# Nanobody design against a HicB family antitoxin

The target, a bacterial type II toxin-antitoxin system HicB family antitoxin: MNAALYPARIWREGGVYYVQFLDLENGFTFGNTLLEAQDMAADVLSALLASCIEHGAPIPEPSSRKGKDIYLIAPDAKVQAALLLRTARASRSQGEVAEAMGTTWQAYQKIEQPDANTTLSKLQKAAKVLGKRLVIELR

The starting nanobody (VHH): QVQLQESGGGLVQAGGSLRLSCVASGRSLSLDAMVWFRQAPGKERKFVAAIAFSSTLYAESVKGRFTISRDNAKNTVHLQMNSLKPEDTAVYYCHSFNLDTLERYWGKGTQVTVSS

Predicted starting complex, target first:
């Protein structure tokens, strides 16, 4: 999982734009405009993924479905960072990663939280320890 | 089969408040998008407010004055309408859209009349 982009179907009916994620239970929202519907979709996606991270639940994988009514939605950057770190850590413990970073288990645990506001320097260091390179993209 | 029943309409003076309720029977609405529409005489049915899970949406004309909420235990959706204006006069309809089956249901409507 490189960018955590999730497909959502967005369609207009009765003057309202409806949003339904293909891969998320309860992944539904709406907007008065297409832009608002996409913004609301990002909020719902962020909340649902954050809940999965916080409770240790399986993270749903994004499908690769395409279509003219299919939009790729990114979660909030803080949630995305937490998700990508958790995925890259895989079977290693948080303590092992913390030790390799020269920090405490508790400090590392905090940067994997979906509401963490982690500095770019810390994210780069964590990525390096995990054998990854941090890449920043504006879409 | 799902049946929707609106209540709480009536006559109220401008600046007043009303609370509409929509009670569903036949099936739980916890997985539905619930929507309020309104229709003034001789006009098209217009969107007012919607709720699904934790998401809400309001028409611009009612933002800050109306609040939609849902009580899943009572299978009920509410529309709290504050600071009412004569232009809010309409028949208010409850609408459900089931997110799993794509079934749609409409209530029969409740009249709201706002006098100056």
């Amino acid at each position: 999982m490189n960018a955590a982009l999730y497909p959502a179907r967005i369609w207009r009916e009765g003057g309202v734009y409806y949003v339904q994620f293909l891969d998320l239970e309860n992944g539904f929202t709406f907007g008065n405009t297409l832009l608002e519907a996409q913004d609301m979709a990002a909020d719902v996606l962020s909340a649902l993924l954050a809940s999965c991270i916080e409770h240790g639940a399986p993270i749903p994988e994004p499908s690769s479905r395409k279509g003219k009514d299919i939009y790729l939605i990114a979660p909030d950057a803080k949630v995305q960072a937490a998700l990508l770190l958790r995925t890259a850590r895989a079977s290693r413990s948080q303590g092992e990663v913390a030790e390799a970073m020269g920090t405490t288990w508790q400090a590392y645990q905090k940067i994997e939280q979906p509401d963490a506001n982690t500095t770019l320097s810390k994210l780069q260091k964590a990525a390096k320890v995990l054998g990854k390179r941090l890449v920043i993209e504006l879409r | 089969q799902v049946q929707l029943q609106e209540s709480g309409g009536g006559l109220v003076q401008a600046g007043g408040s009303l609370r509409l309720s929509c009670v569903a029977s036949g099936r739980s609405l916890s997985l539905d998008a619930m929507v309020w529409f309104r229709q003034a005489p001789g006009k098209e049915r217009k969107f007012v407010a919607a709720i699904a899970f934790s998401s809400t949406l309001y028409a611009e004309s009612v933002k800050g004055r109306f609040t939609i909420s849902r009580d899943n235990a009572k299978n009920t959706v509410h529309l709290q309408m504050n600071s009412l204006k004569p232009e809010d006069t309409a028949v208010y309809y409850c609408h459900s859209f089931n997110l799993d089956t794509l079934e749609r249901y409409w209530g029969k409507g409740t009249q709201v009349t706002v006098s100056s």

The site includes target strand residues such as W11, Y18, Q20 and F28 to G31, neighbouring loops, and a helical surface from E36 to L48. All structures and outcomes here come from computation, not measurement, and may not reflect real binding.

Each step changes the parent, meaning the best design so far. Numbering is sequential along each chain and follows no antibody scheme.

## 1. V35A

When introduced into the starting nanobody, V35A is predicted to impair binding. The change shortens a CDR1 side chain. Neither version has a reliable placement on the target, so contacts cannot explain the result, and V35 stays.

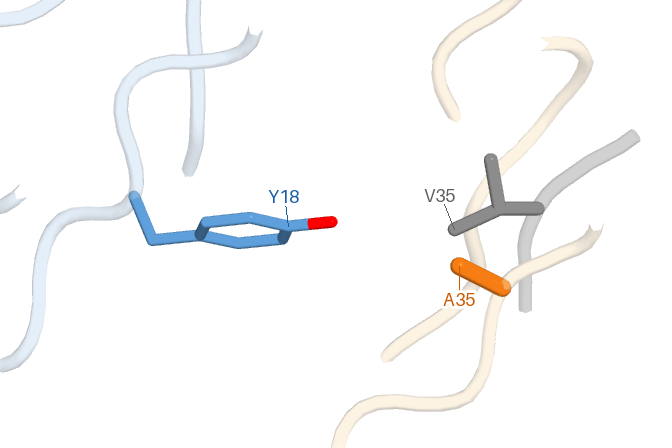
V35A near target Y18, with the old side chain gray, the new one orange and target residues blue. Throughout, dashed lines are the polar contacts of just the one model drawn; the text goes by what most predictions agree on, which may be fewer bonds.

## 2. L57K

The predicted verdict on L57K is an impaired binder. A charged side chain replaces a hydrophobic one in CDR2, but both complexes are too uncertain to supply a reason. The parent is unchanged.

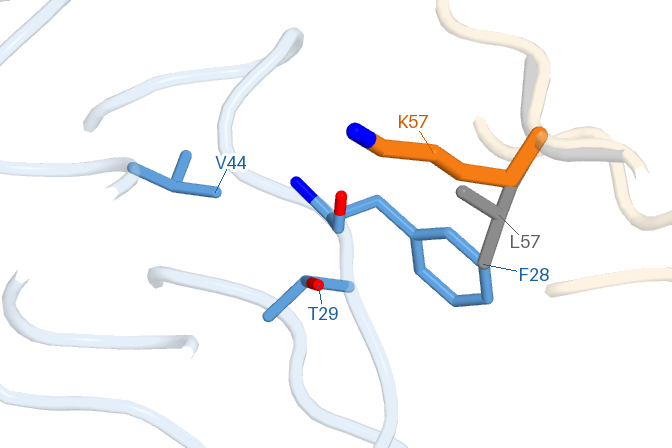
L57K with target F28, T29 and V44, the old binder overlaid on the new pose.

## 3. F97I/L99M

F97I/L99M probably brings a gain in affinity, going by the prediction. With these CDR3 changes, a credible pose emerges. Binder I97 rests against target Y18, while M99 lies on target F28 and makes a backbone hydrogen bond to Q20. Aliphatic side chains plausibly suit this aromatic surface, though neither change can be credited alone. Both carry forward.

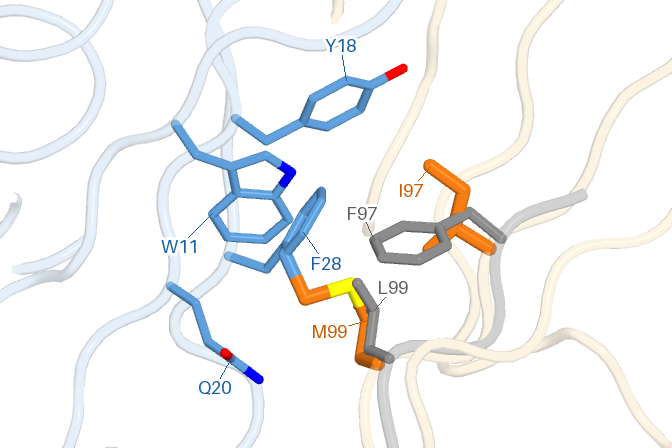
F97I/L99M with target W11, Y18, Q20 and F28.

## 4. L102R

Against the target, L102R is predicted to perform on par with the parent. In CDR3, leucine's contact with target W11 gives way to a hydrogen bond to Q20, and binder S55 gains contact with target T29. The arginine also approaches the like-charged target R9, so gains and costs may cancel. L102 stays.

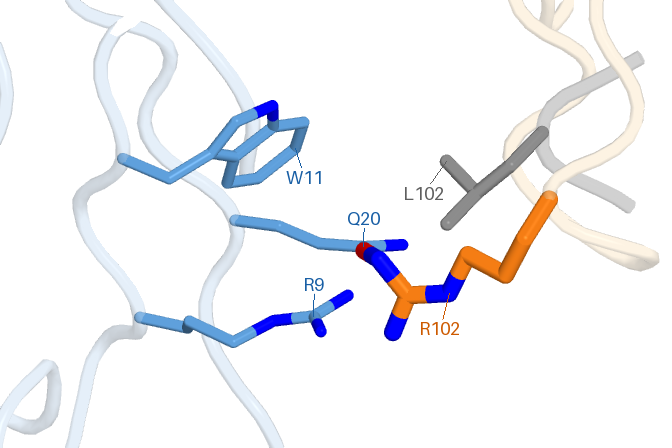
L102R with target R9, W11 and Q20.

## 5. S55Y

Carrying S55Y, the binder is essentially unchanged in predicted binding. The CDR2 serine hydrogen-bonds to target T29 and touches F30. Tyrosine instead reaches M40 and V44 on the target helix, and binder M99 picks up target W11. This looks like an even trade, and the parent keeps serine.

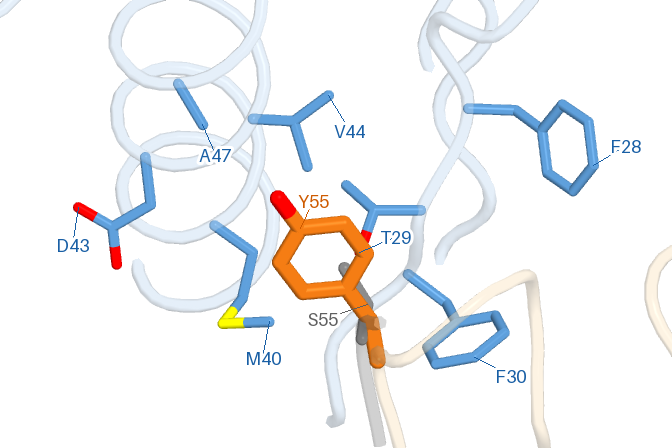
S55Y with target F28, T29, F30, M40, V44 and nearby residues.

## 6. S54L

S54L greatly improves predicted binding. Serine at this CDR2 position has no consistent partner, whereas leucine settles against target V44 and L48. Covering this hydrophobic helix surface, with no contact given up, is the likely source of the gain. L54 joins the parent.

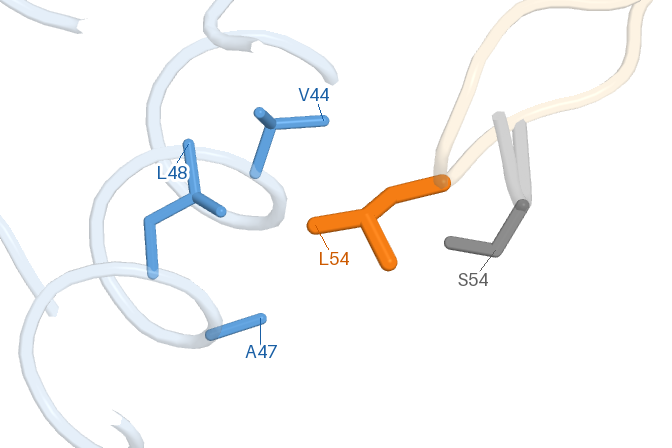
S54L with target V44, A47 and L48.

## 7. A33S/S55D

For A33S/S55D, the computed verdict is a severely impaired binder. In CDR1, A33 sits against target F28, while serine only grazes Y18, F28 and F30. Binder D55 keeps the hydrogen bond to target T29 and presses against T29 and M40. Either a hydroxyl among aromatic rings or a charge beside methionine could be costly, and the pair is dropped.

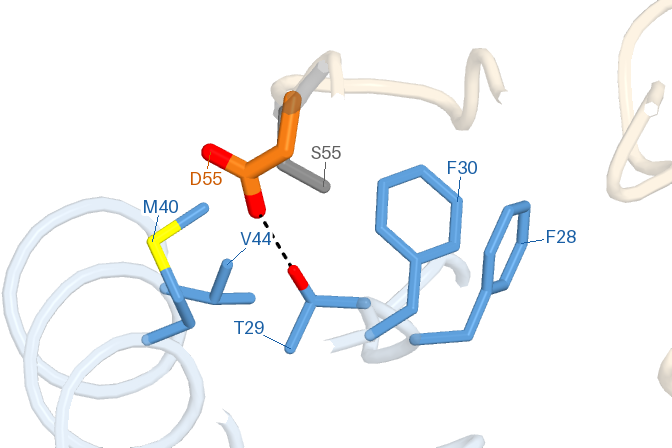
S55D with target F28, T29, F30, M40 and V44.

## 8. A33F/L54Y

The prediction for A33F/L54Y points to a large loss in affinity. Binder F33 spreads beyond target F28 to Y18, T29 and F30, while Y54 meets the same V44 and L48 as leucine does. Crowding at 33 or a poorer fit at 54 could be responsible. Neither change is kept.

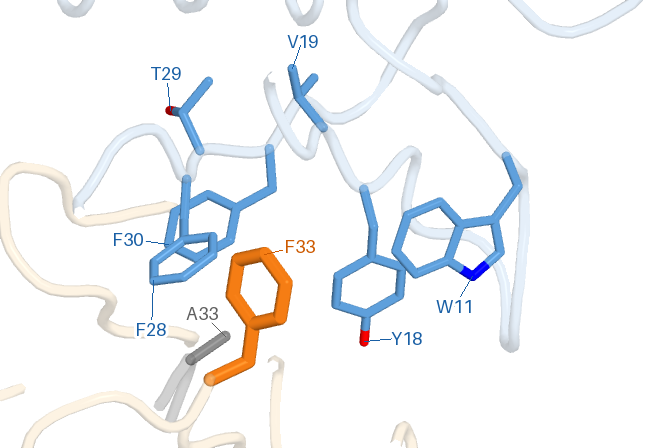
A33F with target W11, Y18, V19, F28, T29 and F30.

## 9. V35K

The V35K variant performs far worse than the parent in the model. Lysine retains valine's contact with target Y18 and adds a hydrogen bond to it, but binder I97 loses its hold on that ring. A long, charged side chain probably disrupts this hydrophobic cluster. V35 stays.

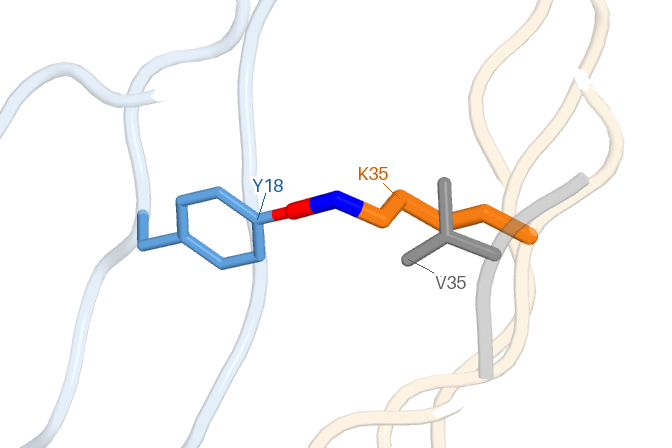
V35K with target Y18.

## 10. F53Y

With F53Y, predicted binding is about the same as the parent's. Either CDR2 ring lies against target N26, and tyrosine also reaches L48. The hydroxyl seems tolerated without adding much, so phenylalanine remains.

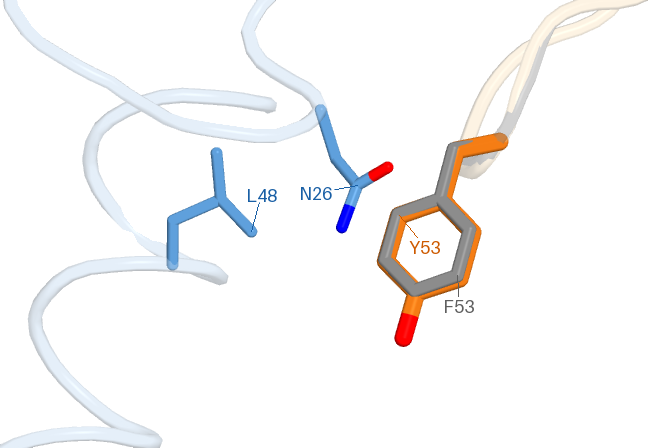
F53Y with target N26 and L48.

## 11. D100S

Introducing D100S has no real effect on predicted binding. The CDR3 aspartate has no lasting target contact, and serine merely brushes target Q20. The negative charge appears to matter little, and the parent stands.

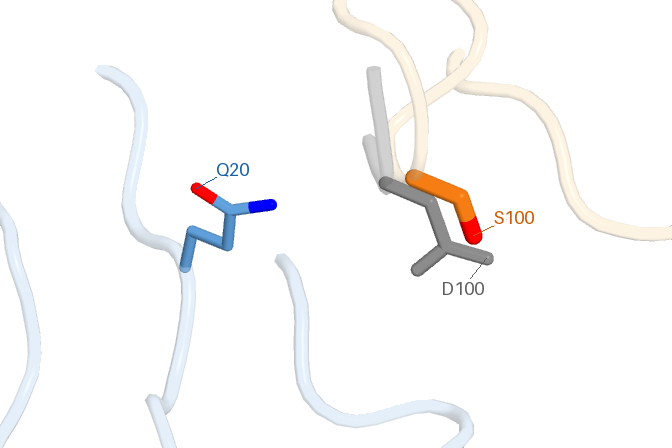
D100S with target Q20.

## 12. A52Y

The modelled verdict on A52Y is a much weaker binder. In CDR2, alanine nestles against target F28 and F30. With tyrosine, the complex can no longer be placed reliably, which suggests there is no room for a ring. A52 stays.

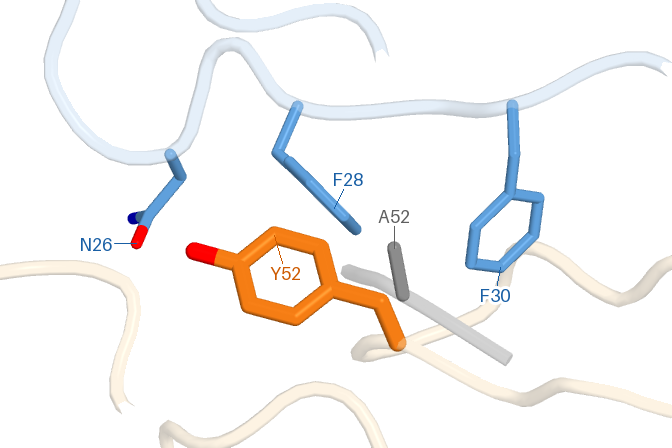
A52Y with target N26, F28 and F30.

## 13. D100P

D100P reads as a probable gain in predicted affinity. Like serine, proline only skims target Q20, but binder L31 in CDR1 now meets target E25 and N26. Since D100S is neutral, removing the charge is unlikely to explain the result. Proline may instead hold CDR3 in a shape that helps the neighbouring loop settle. P100 carries forward.

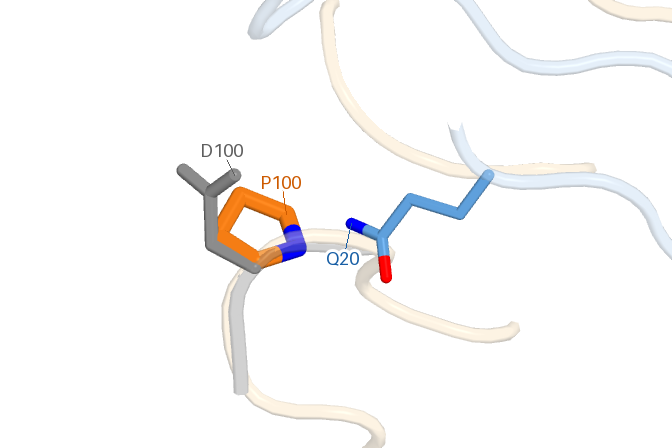
D100P with target Q20.

## 14. V35F

V35F is expected to perform far worse than the parent. Phenylalanine still touches target Y18, but binder L31 loses target N26, framework F37 loses G14, and R104 no longer lies against E13. The extra bulk probably shifts the nanobody out of place. Valine, which has also outperformed alanine and lysine here, stays.

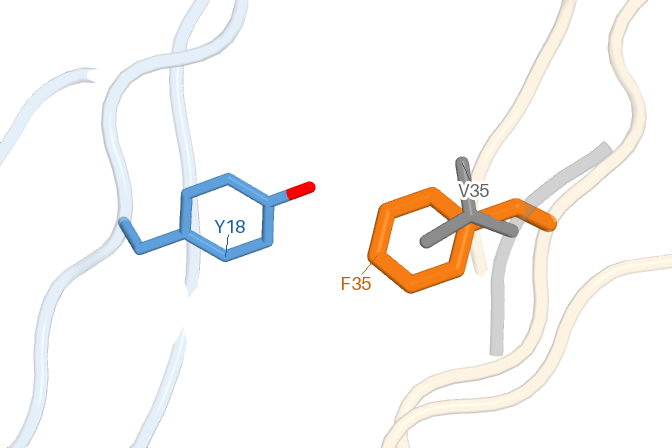
V35F with target Y18.

## 15. S55R/H95Y

Carrying S55R/H95Y, the binder is heavily impaired in computed binding. Binder R55 trades the hydrogen bond to target T29 for contact with M40 and V44. In CDR3, Y95 hydrogen-bonds to target E13, which histidine hardly reaches. Meanwhile, binder V35 loses Y18, F53 loses L48 and L54 loses V44. Arginine may compete with L54 for the helix, but blame cannot be assigned to either change. Both are dropped.

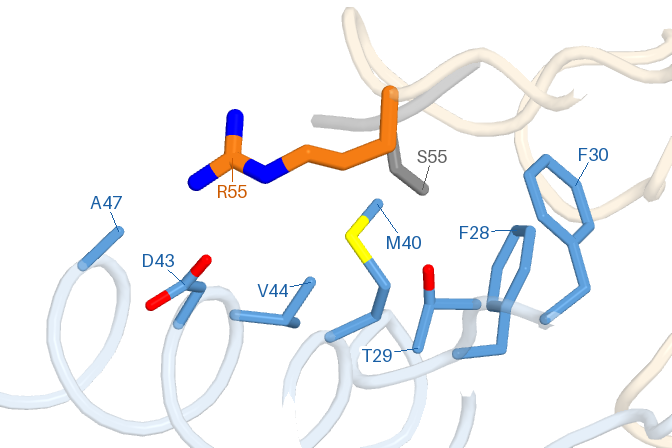
S55R with target F28, T29, F30, M40, V44 and nearby residues.

## 16. A52W

A52W sharply impairs predicted binding. Where alanine touches target F28 and F30, tryptophan spans N26 through F30. However, binder L31 comes away from target E25 and N26, and F53 from L48. As with tyrosine, the ring seems too large for a close-fitting spot, so alanine remains.

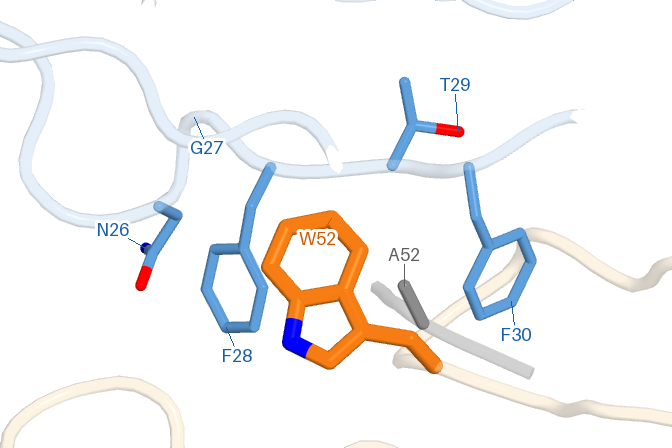
A52W with target N26, G27, F28, T29 and F30.

## 17. L57Y

The predicted verdict on L57Y is a far poorer binder. Tyrosine keeps leucine's contacts with target F30, G31 and N32, and adds hydrogen bonds to E36 and to N32, including its backbone. Yet binder Y58 loses its backbone hydrogen bond to N32, and F37 loses target G14. The new bonds may come at the expense of the surrounding fit. L57 stays.

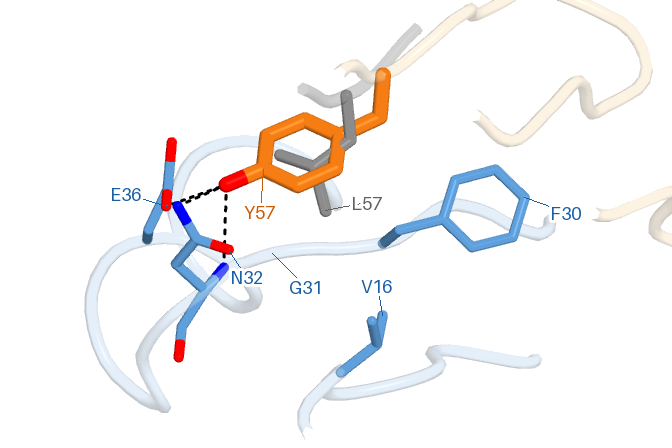
L57Y with target V16, F30, G31, N32 and E36.

## What the target wants

The best design comes from step 13 and carries S54L/F97I/L99M/D100P: QVQLQESGGGLVQAGGSLRLSCVASGRSLSLDAMVWFRQAPGKERKFVAAIAFLSTLYAESVKGRFTISRDNAKNTVHLQMNSLKPEDTAVYYCHSINMPTLERYWGKGTQVTVSS

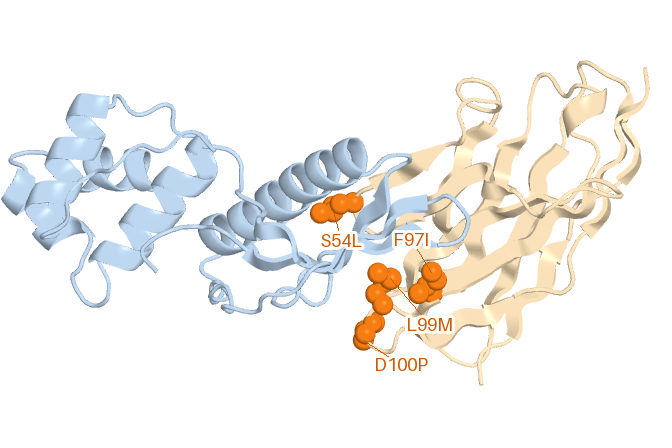
The final complex, with the target pale blue, the binder pale orange and side chains that differ from the start as orange spheres.

This design has a confidently modelled interface and far better predicted binding than the start.

The predictions favor a closely fitted hydrophobic cover over the target's aromatic strands. Binder V35 and I97 meet target Y18, M99 covers W11, Q20 and F28, and L102 adds to W11. Small side chains suit the surface of target F28 and F30, where binder A33, A50 and A52 sit. On the helix, leucine at binder position 54 covers V44 and L48 and gives the largest predicted gain from a single change. Proline is favored at 100, apparently for an indirect reason.

Around this core, binder L57 lies along target F30 to N32, F53 meets L48, L31 meets E25 and N26, and framework F37 and F47 touch G14 and V16. Polar contacts include hydrogen bonds from binder S55 to target T29 and from Y58, through the backbone, to N32. Binder M99 makes a backbone hydrogen bond to Q20, and R104 forms a salt bridge with E13.

The predictions disfavor large rings at binder position 52, alanine, lysine or phenylalanine at 35, and lysine or tyrosine at 57. Evidence against changing 33, or charging 55, is less certain because it comes only from paired changes. Above all, they argue against adding bulk or hydrogen bonds that displace contacts elsewhere in the interface.